Reading substitutions in a minibinder against a Neisseria glycosyl transferase

Target, a Neisseria glycosyl transferase family 1 domain-containing protein (possibly a single domain of it): METVCKGVRKLLDDGENVELHIMGGGPDLEKLKQHENRAIKFYGYLPYADMISIAKGCDIAVNAIHSHAMQSVTNKLSDYMALQKPILNSQTNAEVLGLLNLLPHENYRSGDVDSFVQAAKDILKRKNDPVQSDEIVRRFRRDISYRKIVNLIERLAHE

Starting binder, 63 residues: PIIRFVVFYSNLFGLPEEEVTEIIYNFILDFFGESGAKWFDKAKKDPKILKELIDAFREEFSN

A model of the two together, with the target as the first chain:
């Protein structure tokens, strides 16, 4: 997340007309909010429908996960894929990289602000590249993506 | 024209249990509707059920 905030600040310093919309929270939120300005906005946790409405109004999704070699497709990535927008990605595992071929994407390295800035500039050139919409819809339905949590809730409701 | 980036940042391990509980409530309300939310209002009074849900949500939504 720090890399993304610093990268967007550098894009702003370079004269790019960009905004960064950050949803959710965590223990680092207060440190990250030091980057808050007119173009970098923190929303906190919103109801899912409100979160998706804001995300649909954006142009590019950022998958800003530090490299965890053991972690594969996250709920966040599934939500980004379902938006069918270009993705700036920091994950390195082969399963994620394979799925990103379904839509326009550019990779950056977590901790490398210059790589983020370059990937952001490159993805603007790819905004209109094809999206494999039918395959994304089939693979990234919310009821499939969240099945583990849904199954737990249903099990507990039977007890 | 403005180019807008969106990012989801979620790490529930640093949040108080009461905030995680509200996230769980909203998820259940959104996914299962009001009947699910009413179930959760009763179910969360059982410390074992609440702990299991909090632990699962922290694992699944922290990345």
């Amino acid at each position: 997340m720090e890399t993304v905030c610093k990268g967007v600040r550098k894009l702003l310093d370079d004269g790019e007309n960009v905004e960064l919309h950050i949803m959710g929270g965590g223990p680092d939120l207060e440190k990250l909010k030091q980057h808050e300005n007119r173009a970098i906005k923190f929303y906190g946790y919103l109801p899912y429908a409100d979160m998706i409405s804001i995300a649909k109004g954006c142009d590019i999704a950022v998958n800003a996960i530090h490299s965890h070699a053991m972690q594969s497709v996250t709920n966040k990535l599934s939500d980004y894929m379902a938006l069918q927008k270009p993705i700036l990605n920091s994950q390195t595992n082969a399963e994620v990289l394979g799925l990103l071929n379904l839509l326009p994407h550019e990779n950056y390295r977590s901790g490398d602000v210059d790589s983020f800035v370059q990937a952001a500039k490159d993805i603007l050139k790819r905004k209109n590249d094809p999206v494999q919409s039918d395959e994304i819809v089939r693979r990234f339905r919310r009821d499939i993506s969240y099945r583990k949590i849904v199954n737990l809730i249903e099990r507990l409701a039977h007890e | 024209p403005i180019i807008r980036f969106v990012v989801f940042y979620s790490n529930l391990f640093g949040l108080p249990e009461e905030e995680v509980t509200e996230i769980i409530y909203n998820f259940i309300l959104d996914f299962f509707g009001e009947s699910g939310a009413k179930w959760f209002d009763k179910a969360k009074k059982d410390p074992k059920i609440l702990k299991e849900l909090i632990d699962a949500f922290r694992e699944e939504f922290s990345n």

The binder's strand, around residues 3–10, pairs with target strands at E19–M23 and I60–V62. Its helices lie mainly against the target helix running from R142 to A157. All structures and binding outcomes here come from computational prediction, and none has been measured. Each candidate adds substitutions to the current lead, initially the starting binder, and is compared with it. Residues belong to the binder unless marked as the target's.

1. What do P1→L, Y9→F and F61→I do together? Result: The predicted stability of the complex is about the same, so the current lead stays. F9 still packs against target M1, G25 and L32, though no longer G26 or L29. I61 covers target Y146 and I149 as phenylalanine does, while L1 gives up a backbone hydrogen bond to target N17. Keeping the main hydrophobic contacts may explain the unchanged outcome.

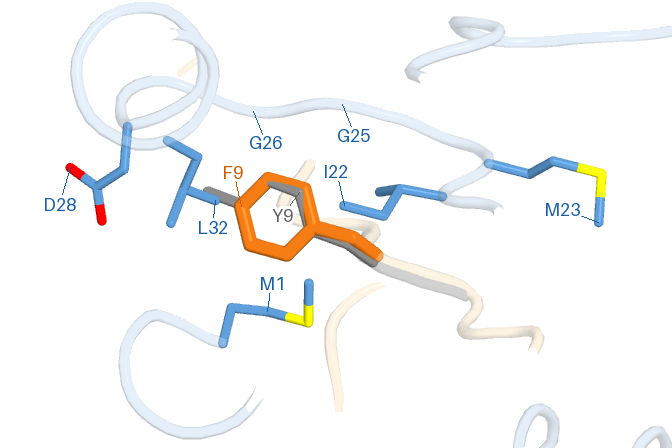
Y9→F near target M1, G25 and L32, with the old side chain gray, the new one orange and target residues blue. Dashes in these pictures mark polar contacts in a single prediction; only those that persist from model to model count as bonds in the text.

2. How does the complex respond to F27→Y, F32→G and F61→D? Result: This candidate is predicted to destabilize it greatly. Glycine removes position 32's packing against target V150, I153 and E154, and Y27 loses target I153. D61 trades target Y146 and I149 for a salt bridge to target K76, probably poor compensation for uncovering so much nonpolar surface.

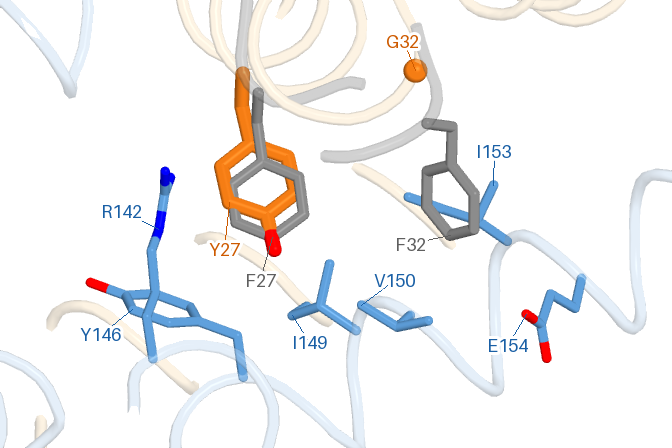
F27→Y and F32→G beside target Y146, I149, V150, I153 and E154.

3. What follows from F57→H and E60→R? Result: The pair is predicted to destabilize the complex. The more polar H57 keeps target I149 but loses I153. R60 swaps a salt bridge with target K148 for one with target D79 and leaves target I149. Thinner hydrophobic packing is a plausible cause, though either substitution could be responsible.

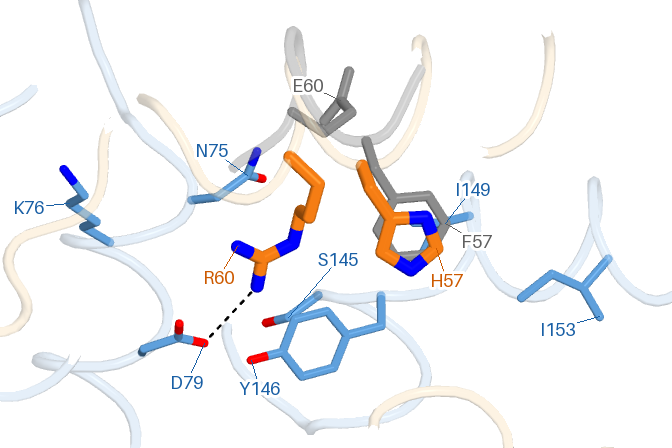
E60→R and F57→H among target N75, D79, Y146, I149 and I153.

4. What happens with V7→S, D30→H and A56→S? Result: A less stable complex is predicted. S7 hydrogen-bonds to the backbone of target V62 but no longer packs against target I22 or V62, suggesting that serine is too small and polar for this spot. H30 loses the salt bridge to target R142. Position 56 stays at the fringe of the interface.

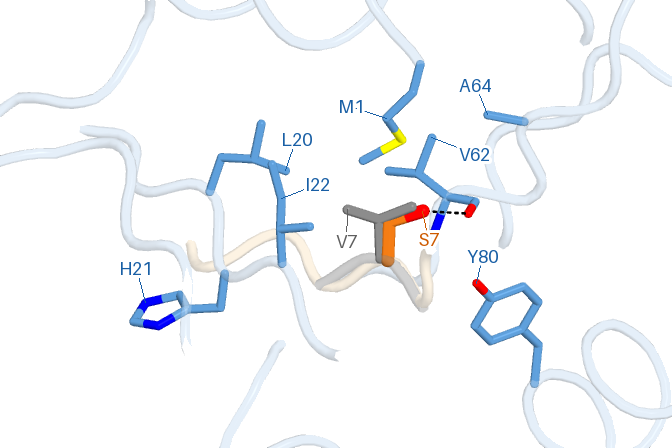
V7→S near target M1, I22 and V62.

5. How do Y9→I and A56→G fare? Result: They are predicted to stabilize the complex, and this candidate becomes the current lead. I9 gives up target G26, L29 and L32 for I22 and G24, keeping target M1 and the backbone pairing. Isoleucine's branched side chain favors strands and may fit more snugly here. G56 only grazes the target, but its share cannot be separated out. The predicted gain comes despite E60 losing its salt bridge to target K148.

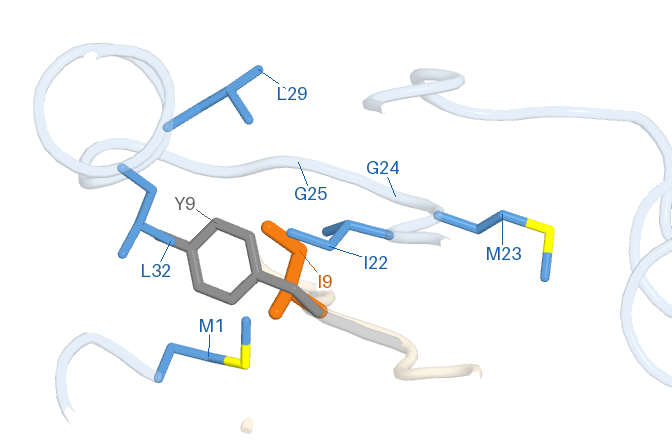
Y9→I among target M1, I22, G24, G25, L29 and L32.

6. What is the effect of I3→K with F31→H? Result: The prediction is that they destabilize the complex. K3 preserves the strand pairing and the contact with target L124, and adds target D59. F31 lies against target R142, D143 and V150, whereas H31 only brushes V150, and the neighboring D30 loses its salt bridge to target R142. The contacts point to position 31 as the likelier cause.

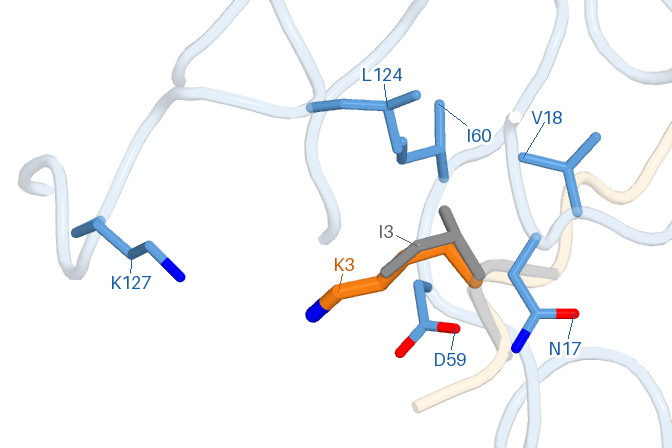
I3→K near target N17, D59 and L124.

7. Where do R4→W and F32→S leave the complex? Result: It is predicted to be strongly destabilized. W4 keeps the backbone bonds to target D59 and I60, but a hydrogen bond replaces the salt bridge to target E19. S32, like glycine earlier, has no lasting contact with the target. Weakening both the strand and the helix contacts may account for the size of the drop.

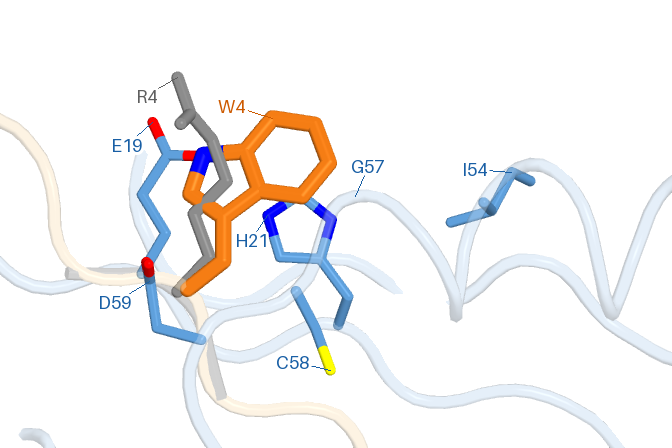
R4→W beside target E19, H21, C58 and D59.

8. What comes of V7→Y and F61→G? Result: Together they are predicted to destabilize the complex. Y7 reaches target V4 and A64 and keeps I22 and V62, but loses target M1. G61 has no side chain to cover target Y146 and I149. That gap is a likely cost, and the tyrosine's own effect remains unclear.

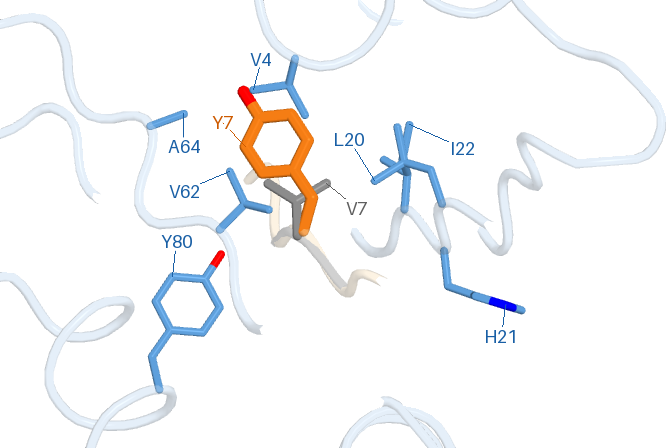
V7→Y among target V4, I22, V62 and A64.

9. What do I2→Q and E52→A change? Result: Predicted stability is essentially unchanged, and the current lead is kept. Q2 hydrogen-bonds to target N17 and E19 but stops packing on V18. A52 still touches target L156, losing both a salt bridge to target R155 and an unfavorable approach to the like-charged target E159. These trades may roughly cancel.

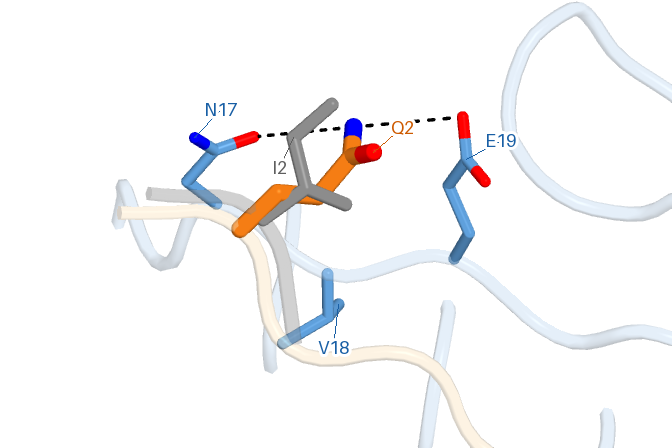
I2→Q alongside target N17, V18 and E19.

10. How do R4→K and D30→E compare with the current lead? Result: Although both preserve charge, they are predicted to destabilize the complex. E30 keeps the packing on target Y48 and the salt bridge to target R142. K4, however, loses both its packing and its salt bridge with target E19. Arginine's longer reach and broad charged tip probably suit that partner better.

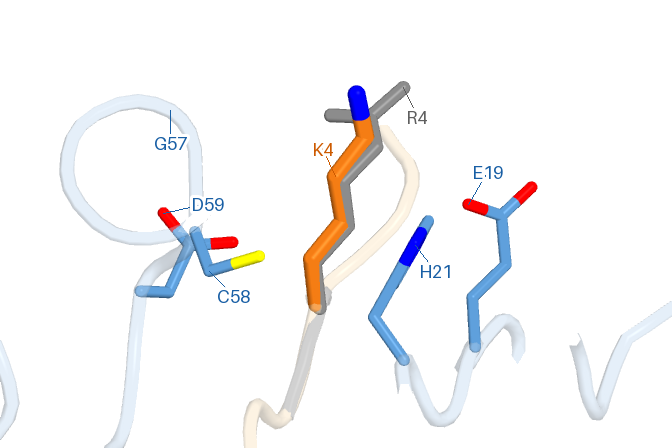
R4→K near target E19, H21 and C58.

11. What happens when I9→Y, N26→D and E60→H are combined? Result: The model predicts a much less stable complex. Restoring tyrosine at position 9 regains target G26 and L32 but surrenders I22 and G24. D26 picks up target P47, and H60 moves from target K148 onto N75, Y146 and I149, while F61 loses target I149. These exchanges do not readily explain so large a drop.

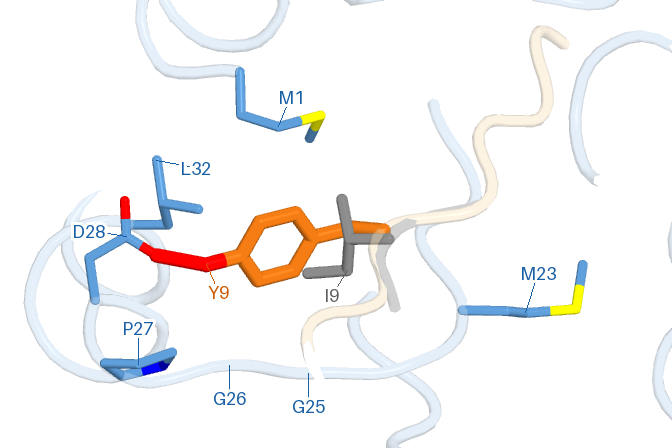
I9→Y near target M1, G25, G26 and L32.

12. How does the complex take L15→V, D30→R and F31→Q? Result: Severe destabilization is predicted. R30 puts a positive charge beside target R142, replacing attraction with likely repulsion. Q31 holds target V150 but loses R142 and D143. V15 gains packing on target Y45, apparently too little to offset these losses.

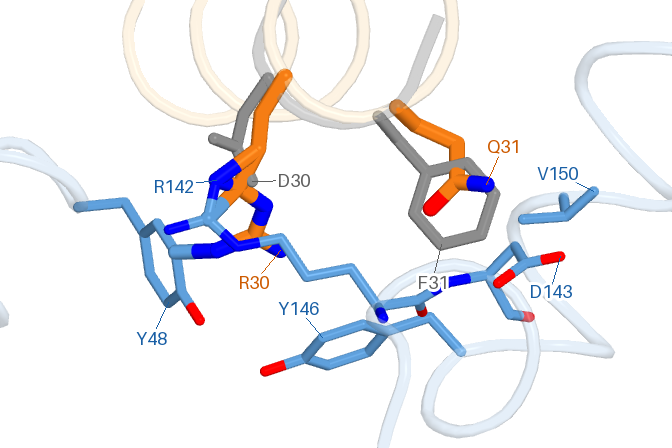
D30→R and F31→Q near target Y48, R142, D143 and V150, with the old binder overlaid on the new pose.

13. What do F27→Y and F31→N bring? Result: This pair is predicted to destabilize the complex substantially. Y27 retains target I149 and I153 but loses Y146 and V150. N31 makes no stable contact, and D30's salt bridge to target R142 disappears. As with histidine and glutamine, a polar side chain at position 31 seems unable to replace the broad nonpolar ring.

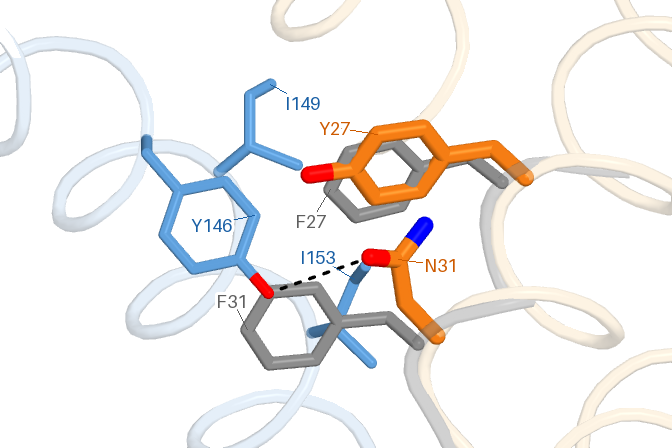
F27→Y and F31→N with target Y146, I149 and I153, the old binder being overlaid on the new pose.

14. What is the outcome of I2→R, F8→Q and F32→L? Result: The candidate is predicted to destabilize the complex. R2 gains a salt bridge to target E19. Q8 keeps target M51, K76 and Y80 but loses M23, A55 and D79, and L32 reaches only target I153. Both phenylalanine sites appear underfilled, even though leucine is hydrophobic.

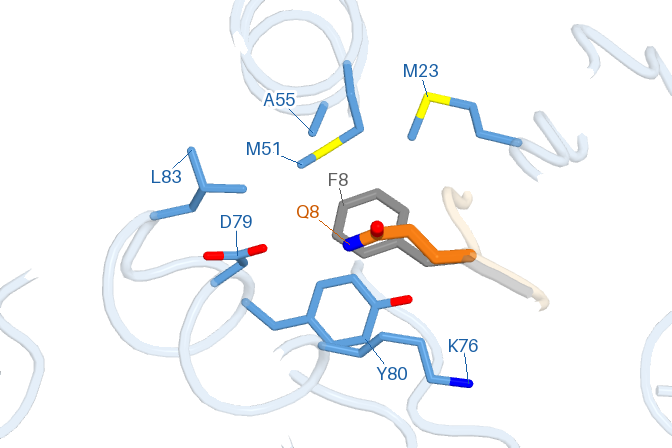
F8→Q among target M23, M51, A55, K76, D79 and Y80.

15. What about I3→L, L15→A and I28→T? Result: Predicted stability of the complex falls. L3 adds packing against target D59 and I60. A15 loses an already faint contact with target Y45, and T28 hardly reaches target I153. The smaller side chains may cost hydrophobic contact or loosen the binder's own fold.

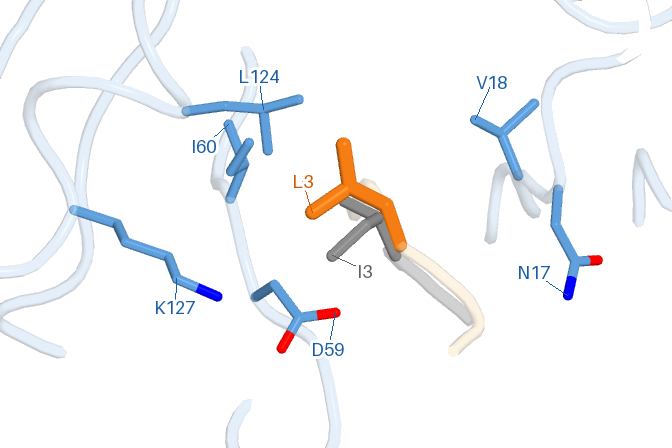
I3→L near target D59, I60 and L124.

16. How do I9→Y and F61→Y behave together? Result: The complex is destabilized in the prediction. Y9 again loses target I22 and G24. Y61 keeps target Y146 and makes a backbone hydrogen bond to target K76, but loses target I149. Both returns to Y9 accompany a drop, which is consistent with a preference for isoleucine there.

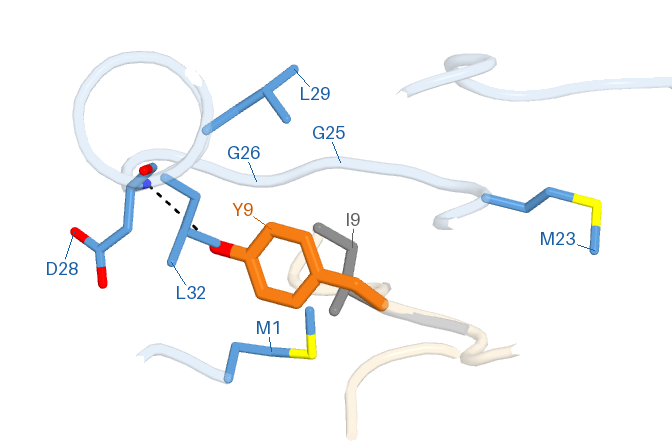
I9→Y beside target M1, G25, G26 and L32.

17. What do V7→I, S10→Y and F61→Y do? Result: The three are predicted to stabilize the complex, making this candidate the current lead. I7 keeps valine's contacts and extends to target V4. Where S10 scarcely touches the target, Y10 packs against target M51, N75 and K76 and hydrogen-bonds to D79. Y61 now holds both target Y146 and I149, with a backbone hydrogen bond to target N75. Fuller packing along the strand is a plausible explanation, but no single substitution can take the credit.

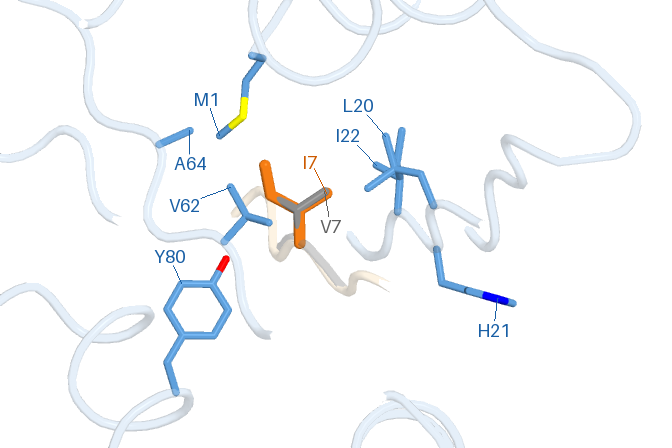
V7→I among target M1, I22 and V62.

The best design overall is candidate 17, which carries V7→I, Y9→I, S10→Y, A56→G and F61→Y. Its interface is modelled with confidence, and its complex is predicted to be far more stable than the starting one.

Final binder: PIIRFVIFIYNLFGLPEEEVTEIIYNFILDFFGESGAKWFDKAKKDPKILKELIDGFREEYSN

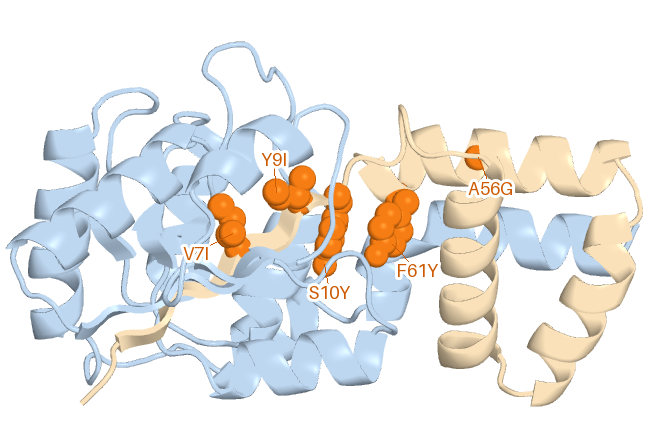
The final complex, with the target pale blue, the binder pale orange and side chains that differ from the start as orange spheres.

What does this target want from a binder? Because the substitutions come in groups, preferences at single positions are inferences. Along the strand, the predictions favor intact backbone pairing, arginine at position 4 for target E19, and isoleucines at 7 and 9 against target M1 and I22. They also favor phenylalanine at 8 and tyrosine at 10, both near target M51 and K76. F5 and V6 pack against the target's strands throughout, but no candidate varies them.

On the helices, the predictions favor phenylalanines at 27, 31, 32 and 57 and isoleucine at 28, covering the surface around target I149, V150 and I153. Position 61 appears to need a sizable hydrophobic or aromatic side chain against target Y146 and I149, and position 30 an acidic one facing target R142. Positions 1, 2 and 52 seem more tolerant. The predictions argue against shrinking the hydrophobic anchors or making them polar, placing a positive charge beside target R142, and trading broad packing for an isolated salt bridge.